The target was a PilZ domain-containing protein from Pseudomonadaceae.

Target sequence: MSFHDQQYSEKRDFMRMTMDTSARLSTGDLELDVVCRDLSNQGALVISQQPVTEGATVGLTISSPTPGLQGLQAKGDVVRCEPEDNGQFSIGLRFDSLS

Starting binder sequence: SNHKIKKEKTKLEIGHEGTSLELILELEIEDGVITPTAAIMRENGEIILKAKNKSEFTEETLKKVKDYIKKLIKILKETGNEAYARYLEMLFN

The predicted pose of the binder on its target:
């Protein structure tokens, strides 16, 4: 048994979901279509056509592919908003809740 | 139509009781109908199943993918990740 194998067997559970999925980002009265690229229990990375102020309180809804079903809902804050070379914005979110 | 087909790719990685589980799934969505177009299932780095396109999704392959998704859903529920479990349930009704 290697040292790395021993560390792995002692690790707690984790989950990470990486996707290329349509989502809705809401902040105040603003609703944006975004693409969710990375998701964990602690946060998400989304791609937006518009910037969102760092520190803003936001909601994120990741759509179900099946019509009529409720997708994932998250609430949290924008911790990072960076322009991309193509005119889009990479927005990092930190979650307060995910349901 | 060509205006109604969405393509989505999902990768799910789970560490559970010293085991690493991975699902990579590509889907086409047309009018709410979900058709898998690719899948890779790994356990501790080893490929358990790989389907590269729609034609490789035989009835047997689809059953194996669905059974694996059920396994992942069970782990997610047992670990308190109910929202993620619900998301996976939505992918394959």
């Amino acid at each position: 048994m290697s040292f790395h194998d021993q560390q792995y067997s002692e690790k707690r559970d984790f989950m990470r979901m990486t996707m290329d999925t349509s989502a809705r980002l809401s902040t105040g009265d603003l609703e944006l279509d975004v693409v969710c690229r990375d998701l964990s229990n602690q946060g998400a990375l989304v791609i937006s056509q518009q910037p969102v102020t760092e520190g803003a309180t936001v909601g994120l809804t990741i759509s179900s592919p099946t019509p009529g079903l409720q997708g994932l809902q998250a609430k949290g804050d924008v911790v990072r908003c960076e322009p991309e070379d193509n005119g889009q914005f990479s927005i990092g979110l930190r979650f307060d809740s995910l349901s | 139509s060509n205006h109604k087909i969405k393509k989505e790719k999902t990768k799910l990685e789970i560490g559970h009781e010293g085991t690493s589980l991975e699902l990579i799934l590509e889907l086409e969505i047309e009018d709410g109908v979900i058709t898998p177009t690719a899948a890779i299932m790994r356990e501790n780095g080893e490929i358990i199943l790989k389907a590269k396109n729609k034609s490789e999704f035989t009835e047997e392959t689809l059953k194996k993918v669905k059974d694996y998704i059920k396994k992942l859903i069970k782990i997610l529920k047992e670990t308190g990740n109910e929202a993620y479990a619900r998301y996976l349930e939505m992918l394959f009704n």

All structures and effects on binding described here were predicted by computer, and none was measured in a laboratory.

The first step, E8T, altered Glu8 in the binder's first strand, which rested against the target's Thr21. The mutation was predicted to be deleterious. Thr8 made no lasting contact, and the binder shifted, trading the backbone hydrogen bonds of its Lys9 and Lys11 for others along the strand. Threonine may have lacked the reach or the carboxylate needed to hold this end in place.

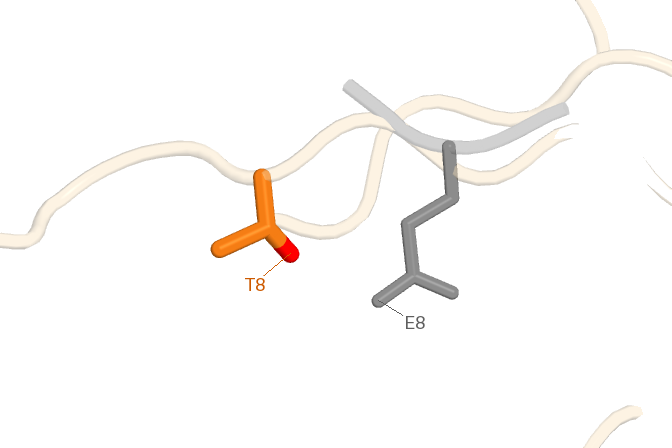
E8T, with the old binder overlaid on the new pose, the old side chain gray and the new one orange; target residues, otherwise blue, are too distant to appear. Here and below, any dashes link polar atoms that lie close in one sampled model; a bond that most other predictions lack is treated as absent in the text.

Returning to the starting design, step 2 made K9R. The backbone of binder Lys9 was hydrogen-bonded to that of target Asp20. The prediction was neutral. Arg9 only grazed target Thr18, Met19 and Asp20, suggesting that a different positive side chain offered nothing extra. Neutral mutations, like harmful ones, were not carried forward.

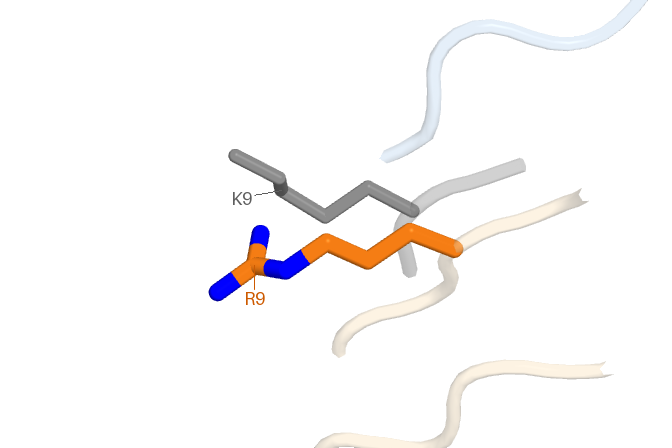
K9R, with no target residue near enough to be shown.

In step 3, N93L replaced the binder's terminal asparagine, which brushed target Thr66 and Leu69. This was expected to make no real difference. Leu93 found no stable partner, so its hydrophobic surface probably went unused.

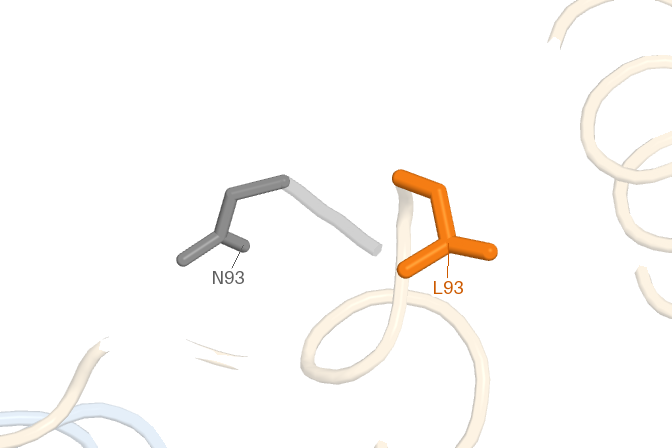
N93L, with the old binder overlaid on the new pose and no target residue in range.

Step 4, E8D, shortened the binder glutamate lying against target Thr21. The mutation was predicted to be neutral. Asp8 formed a hydrogen bond with that threonine. Since aspartate was tolerated where threonine was not, the carboxylate seemed to matter more than length.

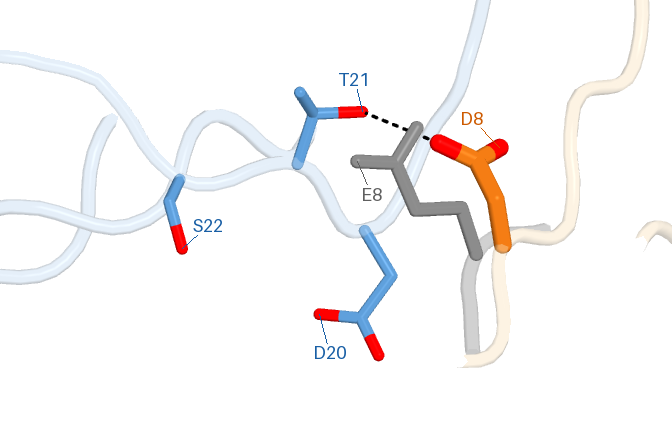
E8D beside target Asp20, Thr21 and Ser22.

Tyr87, in the binder's second helix, lay against target Met17 and Leu72 until step 5 introduced Y87V. The change was expected to hurt severely. Val87 touched target Met17 and Met19, but the binder moved, and its Glu8, Lys9 and Thr10 lost contacts. A small branched side chain probably could not fill the space occupied by the aromatic ring.

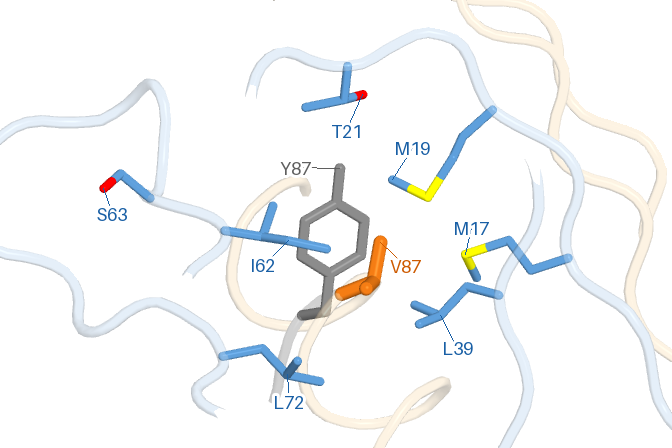
Y87V among target residues including Met17, Met19 and Leu72.

Step 6 made H16R at the end of the binder's first strand, where His16 was hydrogen-bonded to target Asp13. Its predicted effect was neutral. Arg16 leaned on the aspartate without forming a salt bridge, and binder Tyr87 gained contact with target Ile62. The new packing may simply have offset the lost bond.

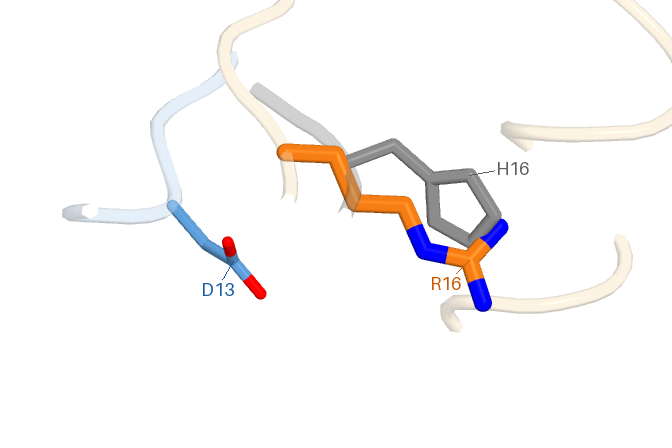
H16R next to target Asp13.

In step 7, K7H changed a binder lysine that only skimmed target Asp20. It was expected neither to help nor to hurt. His7 was just as loosely engaged, as suited a peripheral position, and the starting design remained the parent sequence.

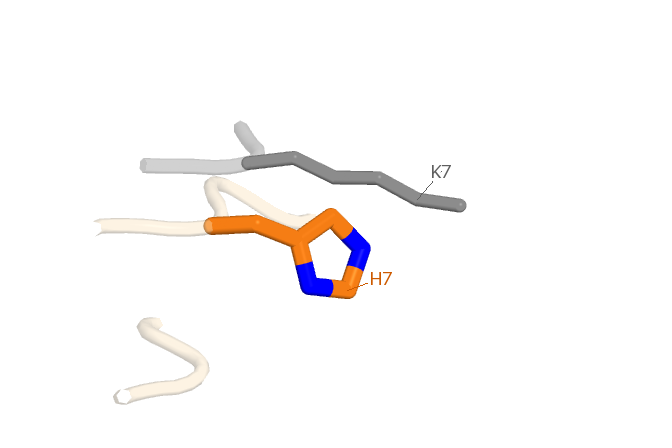
K7H, with no target residue close enough to draw.

Step 8, Y84F, removed the hydroxyl from Tyr84 in the binder's second helix. That tyrosine contacted target Met15, Leu39, Ser40, Asn41 and Leu98, and made hydrogen bonds to the backbone of Ser40 and Asn41. The mutation was predicted to be beneficial and entered the parent sequence. Phe84 gave up those bonds and the Asn41 contact, but added target Met17 and Leu72. Elsewhere, binder Glu13 gained a salt bridge with target Arg16, while binder Lys9 lost its backbone bond. A purely nonpolar ring apparently suited this patch of methionines and leucines well enough to outweigh the losses.

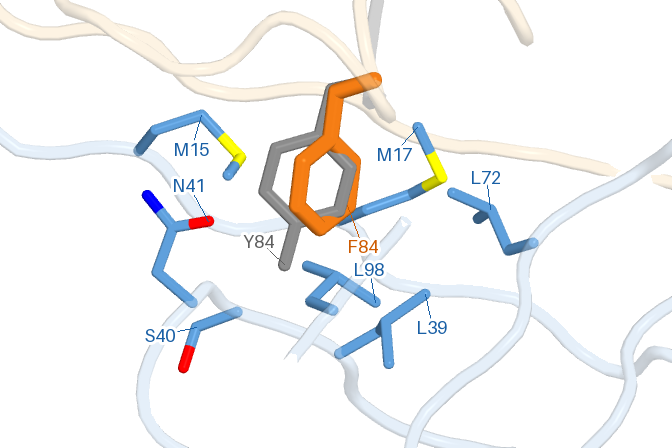
Y84F surrounded by target Met15, Met17, Leu39, Ser40, Asn41, Leu72 and Leu98.

Further along the same helix, step 9 made M90L. Binder Met90 touched target Leu69 and Gln70 and had a backbone hydrogen bond to target Thr66. The substitution was expected to help, and it joined Y84F in the parent sequence. Leu90 settled against target Ile62, Ser64 and Gly71 as the binder repositioned. Binder Lys9 recovered its bond to target Asp20, and binder Ile14 and Gly80 reached target Met15 and Asn41, respectively, although some strand packing was lost. The more compact, less flexible leucine may have seated the helix better.

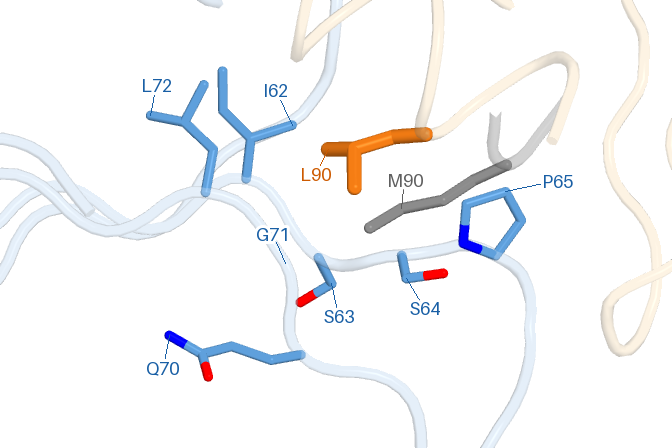
M90L near target residues including Ile62, Ser64, Gln70 and Gly71.

Step 10, T10V, exchanged a hydroxyl for a methyl group at binder Thr10, which lightly touched target Thr18 and Met19. Relative to the new parent sequence, it was predicted to be deleterious. Val10 met target Met17 and binder Phe84 gained neighbors, but binder Glu8, Lys9 and Ile34 lost their contacts with target Thr21, Asp20 and Pro65. The local hydrophobic gain seemed to come at the expense of the interface's edges.

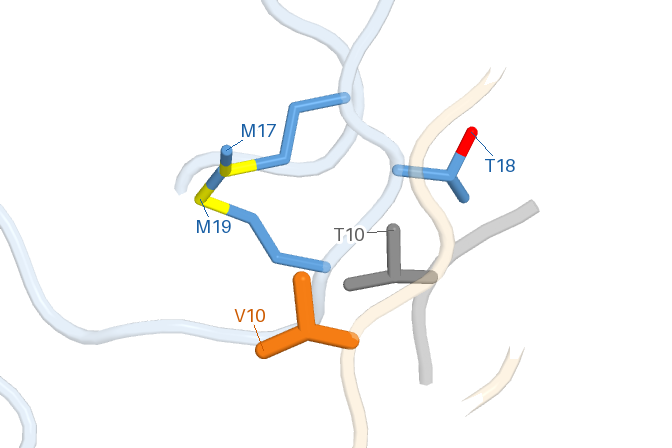
T10V alongside target Met17, Thr18 and Met19.

In the binder's first helix, Thr79 rested on target Met15, and step 11 replaced it through T79R. This was expected to hurt. Arg79 kept that contact, reached target Asp13 and formed a hydrogen bond to the backbone of target Phe14. These added contacts did not explain the result.

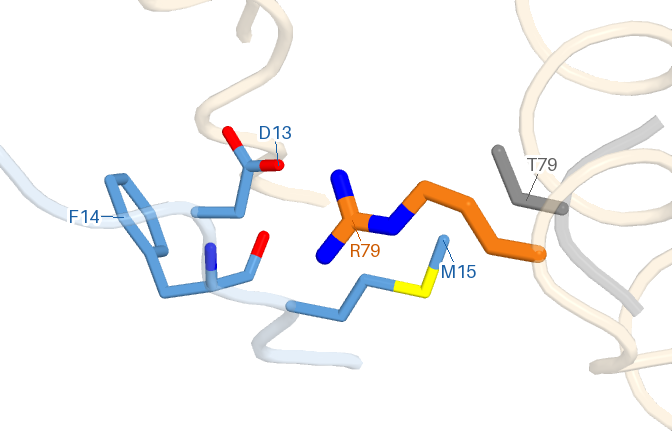
T79R with target Asp13, Phe14 and Met15.

Step 12 made E82L at the start of the binder's second helix, where Glu82 had a backbone hydrogen bond to target Asn41. A deleterious effect was predicted. Leu82 had no persistent contact with the target, and binder Ala83 also lost its packing against Asn41. Glutamate is favorable at the amino end of a helix, so it may have helped position the backbone.

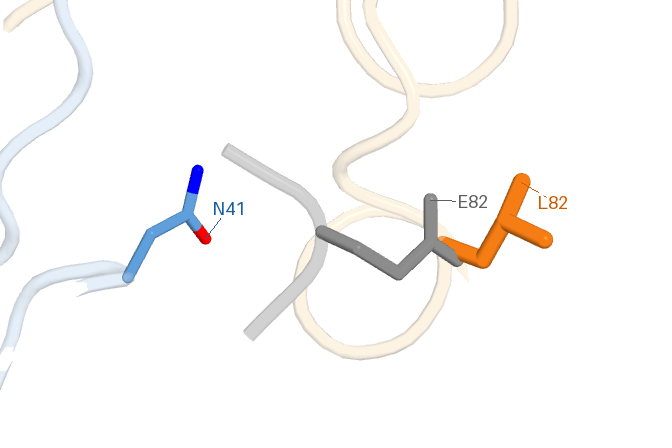
E82L close to target Asn41.

The same glutamate, with its backbone bond to target Asn41, became threonine in step 13, E82T. This mutation was predicted to be strongly deleterious. Thr82 scarcely reached Asn41, while binder Phe84 exchanged target Met19 for Leu39 and Ser40. Both replacements removed the charge and lost the bond, and threonine's weaker preference for helices may have added to the cost.

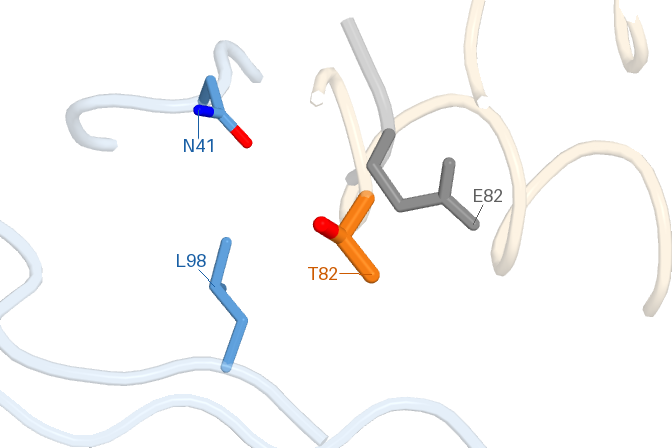
E82T with target Asn41 and Leu98.

Step 14, L12M, altered a leucine in the binder's first strand that sat against target Met17. The swap was expected to hurt. Met12 retained that partner, but amid gains elsewhere, binder Glu8 and Lys9 lost their hold on target Thr21 and Asp20. Leucine's branched shape perhaps supported the strand's alignment better than flexible methionine did.

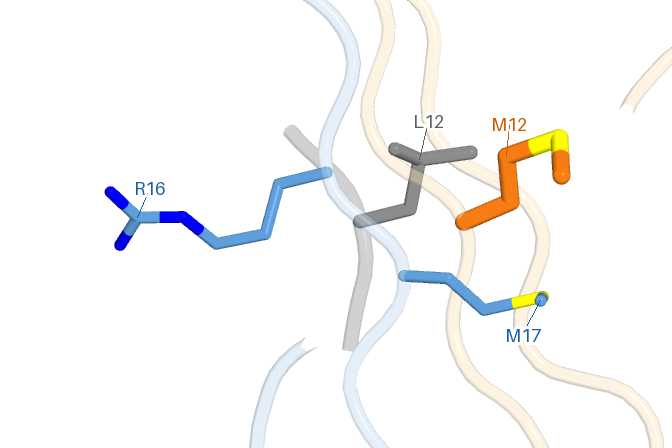
L12M beside target Arg16 and Met17.

In step 15, G15N added a side chain to binder Gly15, whose backbone paired with that of target Phe14. It was predicted to be deleterious. Asn15 preserved the bond and also lay against the phenylalanine, yet binder Glu8, Lys9 and Gly80 lost their interactions as others formed. Accommodating the side chain may have disturbed the fit farther away.

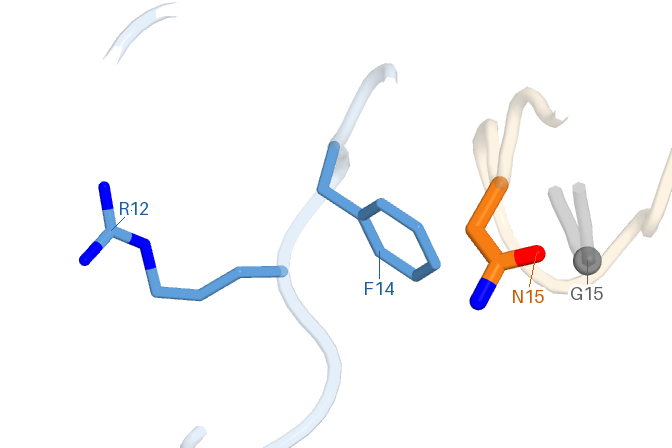
G15N near target Arg12 and Phe14.

Step 16, I34V, trimmed Ile34 in the binder's third strand, which contacted target Pro65. The mutation was expected to help and was added to the parent sequence. Val34 touched the same proline, and no other contacts changed, so the reason for the benefit remained unclear.

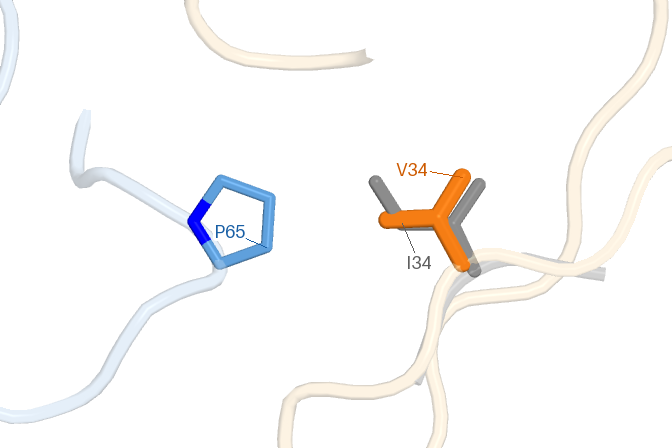
I34V next to target Pro65.

Ser20, in the binder's second strand, made only glancing contact with target Phe14 before step 17 introduced S20V. A large deleterious effect was predicted. Val20 pressed against the phenylalanine, but despite some other gains, binder Ile14 and Thr79 left target Met15, and binder Gly80 lost its bond to target Asn41. The new hydrophobic contact may have drawn the binder out of a better arrangement.

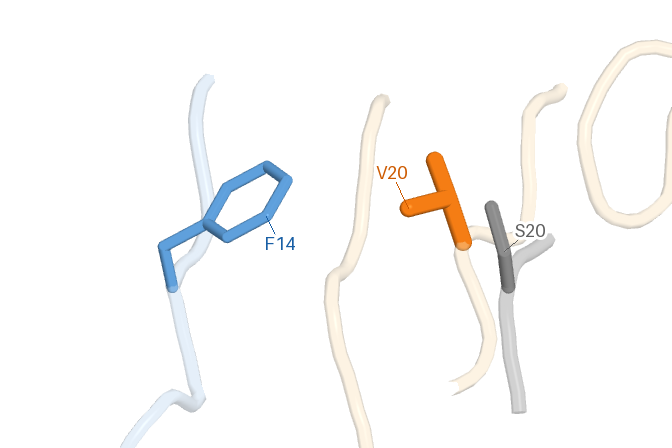
S20V beside target Phe14, with the old binder overlaid on the new pose.

The best design therefore carried Y84F, M90L and I34V. Together they were predicted to be highly beneficial relative to the start, and the interface was modelled with confidence.

Final binder sequence: SNHKIKKEKTKLEIGHEGTSLELILELEIEDGVVTPTAAIMRENGEIILKAKNKSEFTEETLKKVKDYIKKLIKILKETGNEAFARYLELLFN

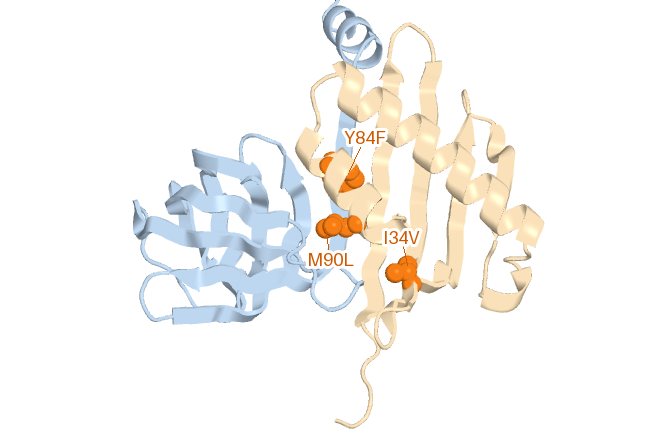
The final complex, with the target pale blue, the binder pale orange and the side chains that differ from the start as orange spheres.

Overall, the predictions favored a binder whose first strand paired with the target's backbone, joining binder Lys9, Lys11, Glu13 and Gly15 to target Asp20, Thr18, Arg16 and Phe14. Among the residues tried, this strand did best with an acidic side chain at position 8, leucine at 12 and glycine at 15. Binder Glu13 added a salt bridge to target Arg16, while binder Ile14 and Thr79 covered target Met15.

In the binder's second helix, the predictions favored glutamate at 82 near target Asn41, a nonpolar ring at 84 against target Met17 and Met19, a large aromatic residue at 87 over target Met19 and Thr21, and leucine at 90 beside target Ile62. Valine was preferred at binder position 34, facing target Pro65. The predictions argued against shrinking binder Tyr87, replacing Glu82 with leucine or threonine, and placing threonine at 8, valine at 10 or 20, or arginine at 79. Extra local contacts were a poor guide to predicted binding, especially when they came with the loss of established interactions elsewhere.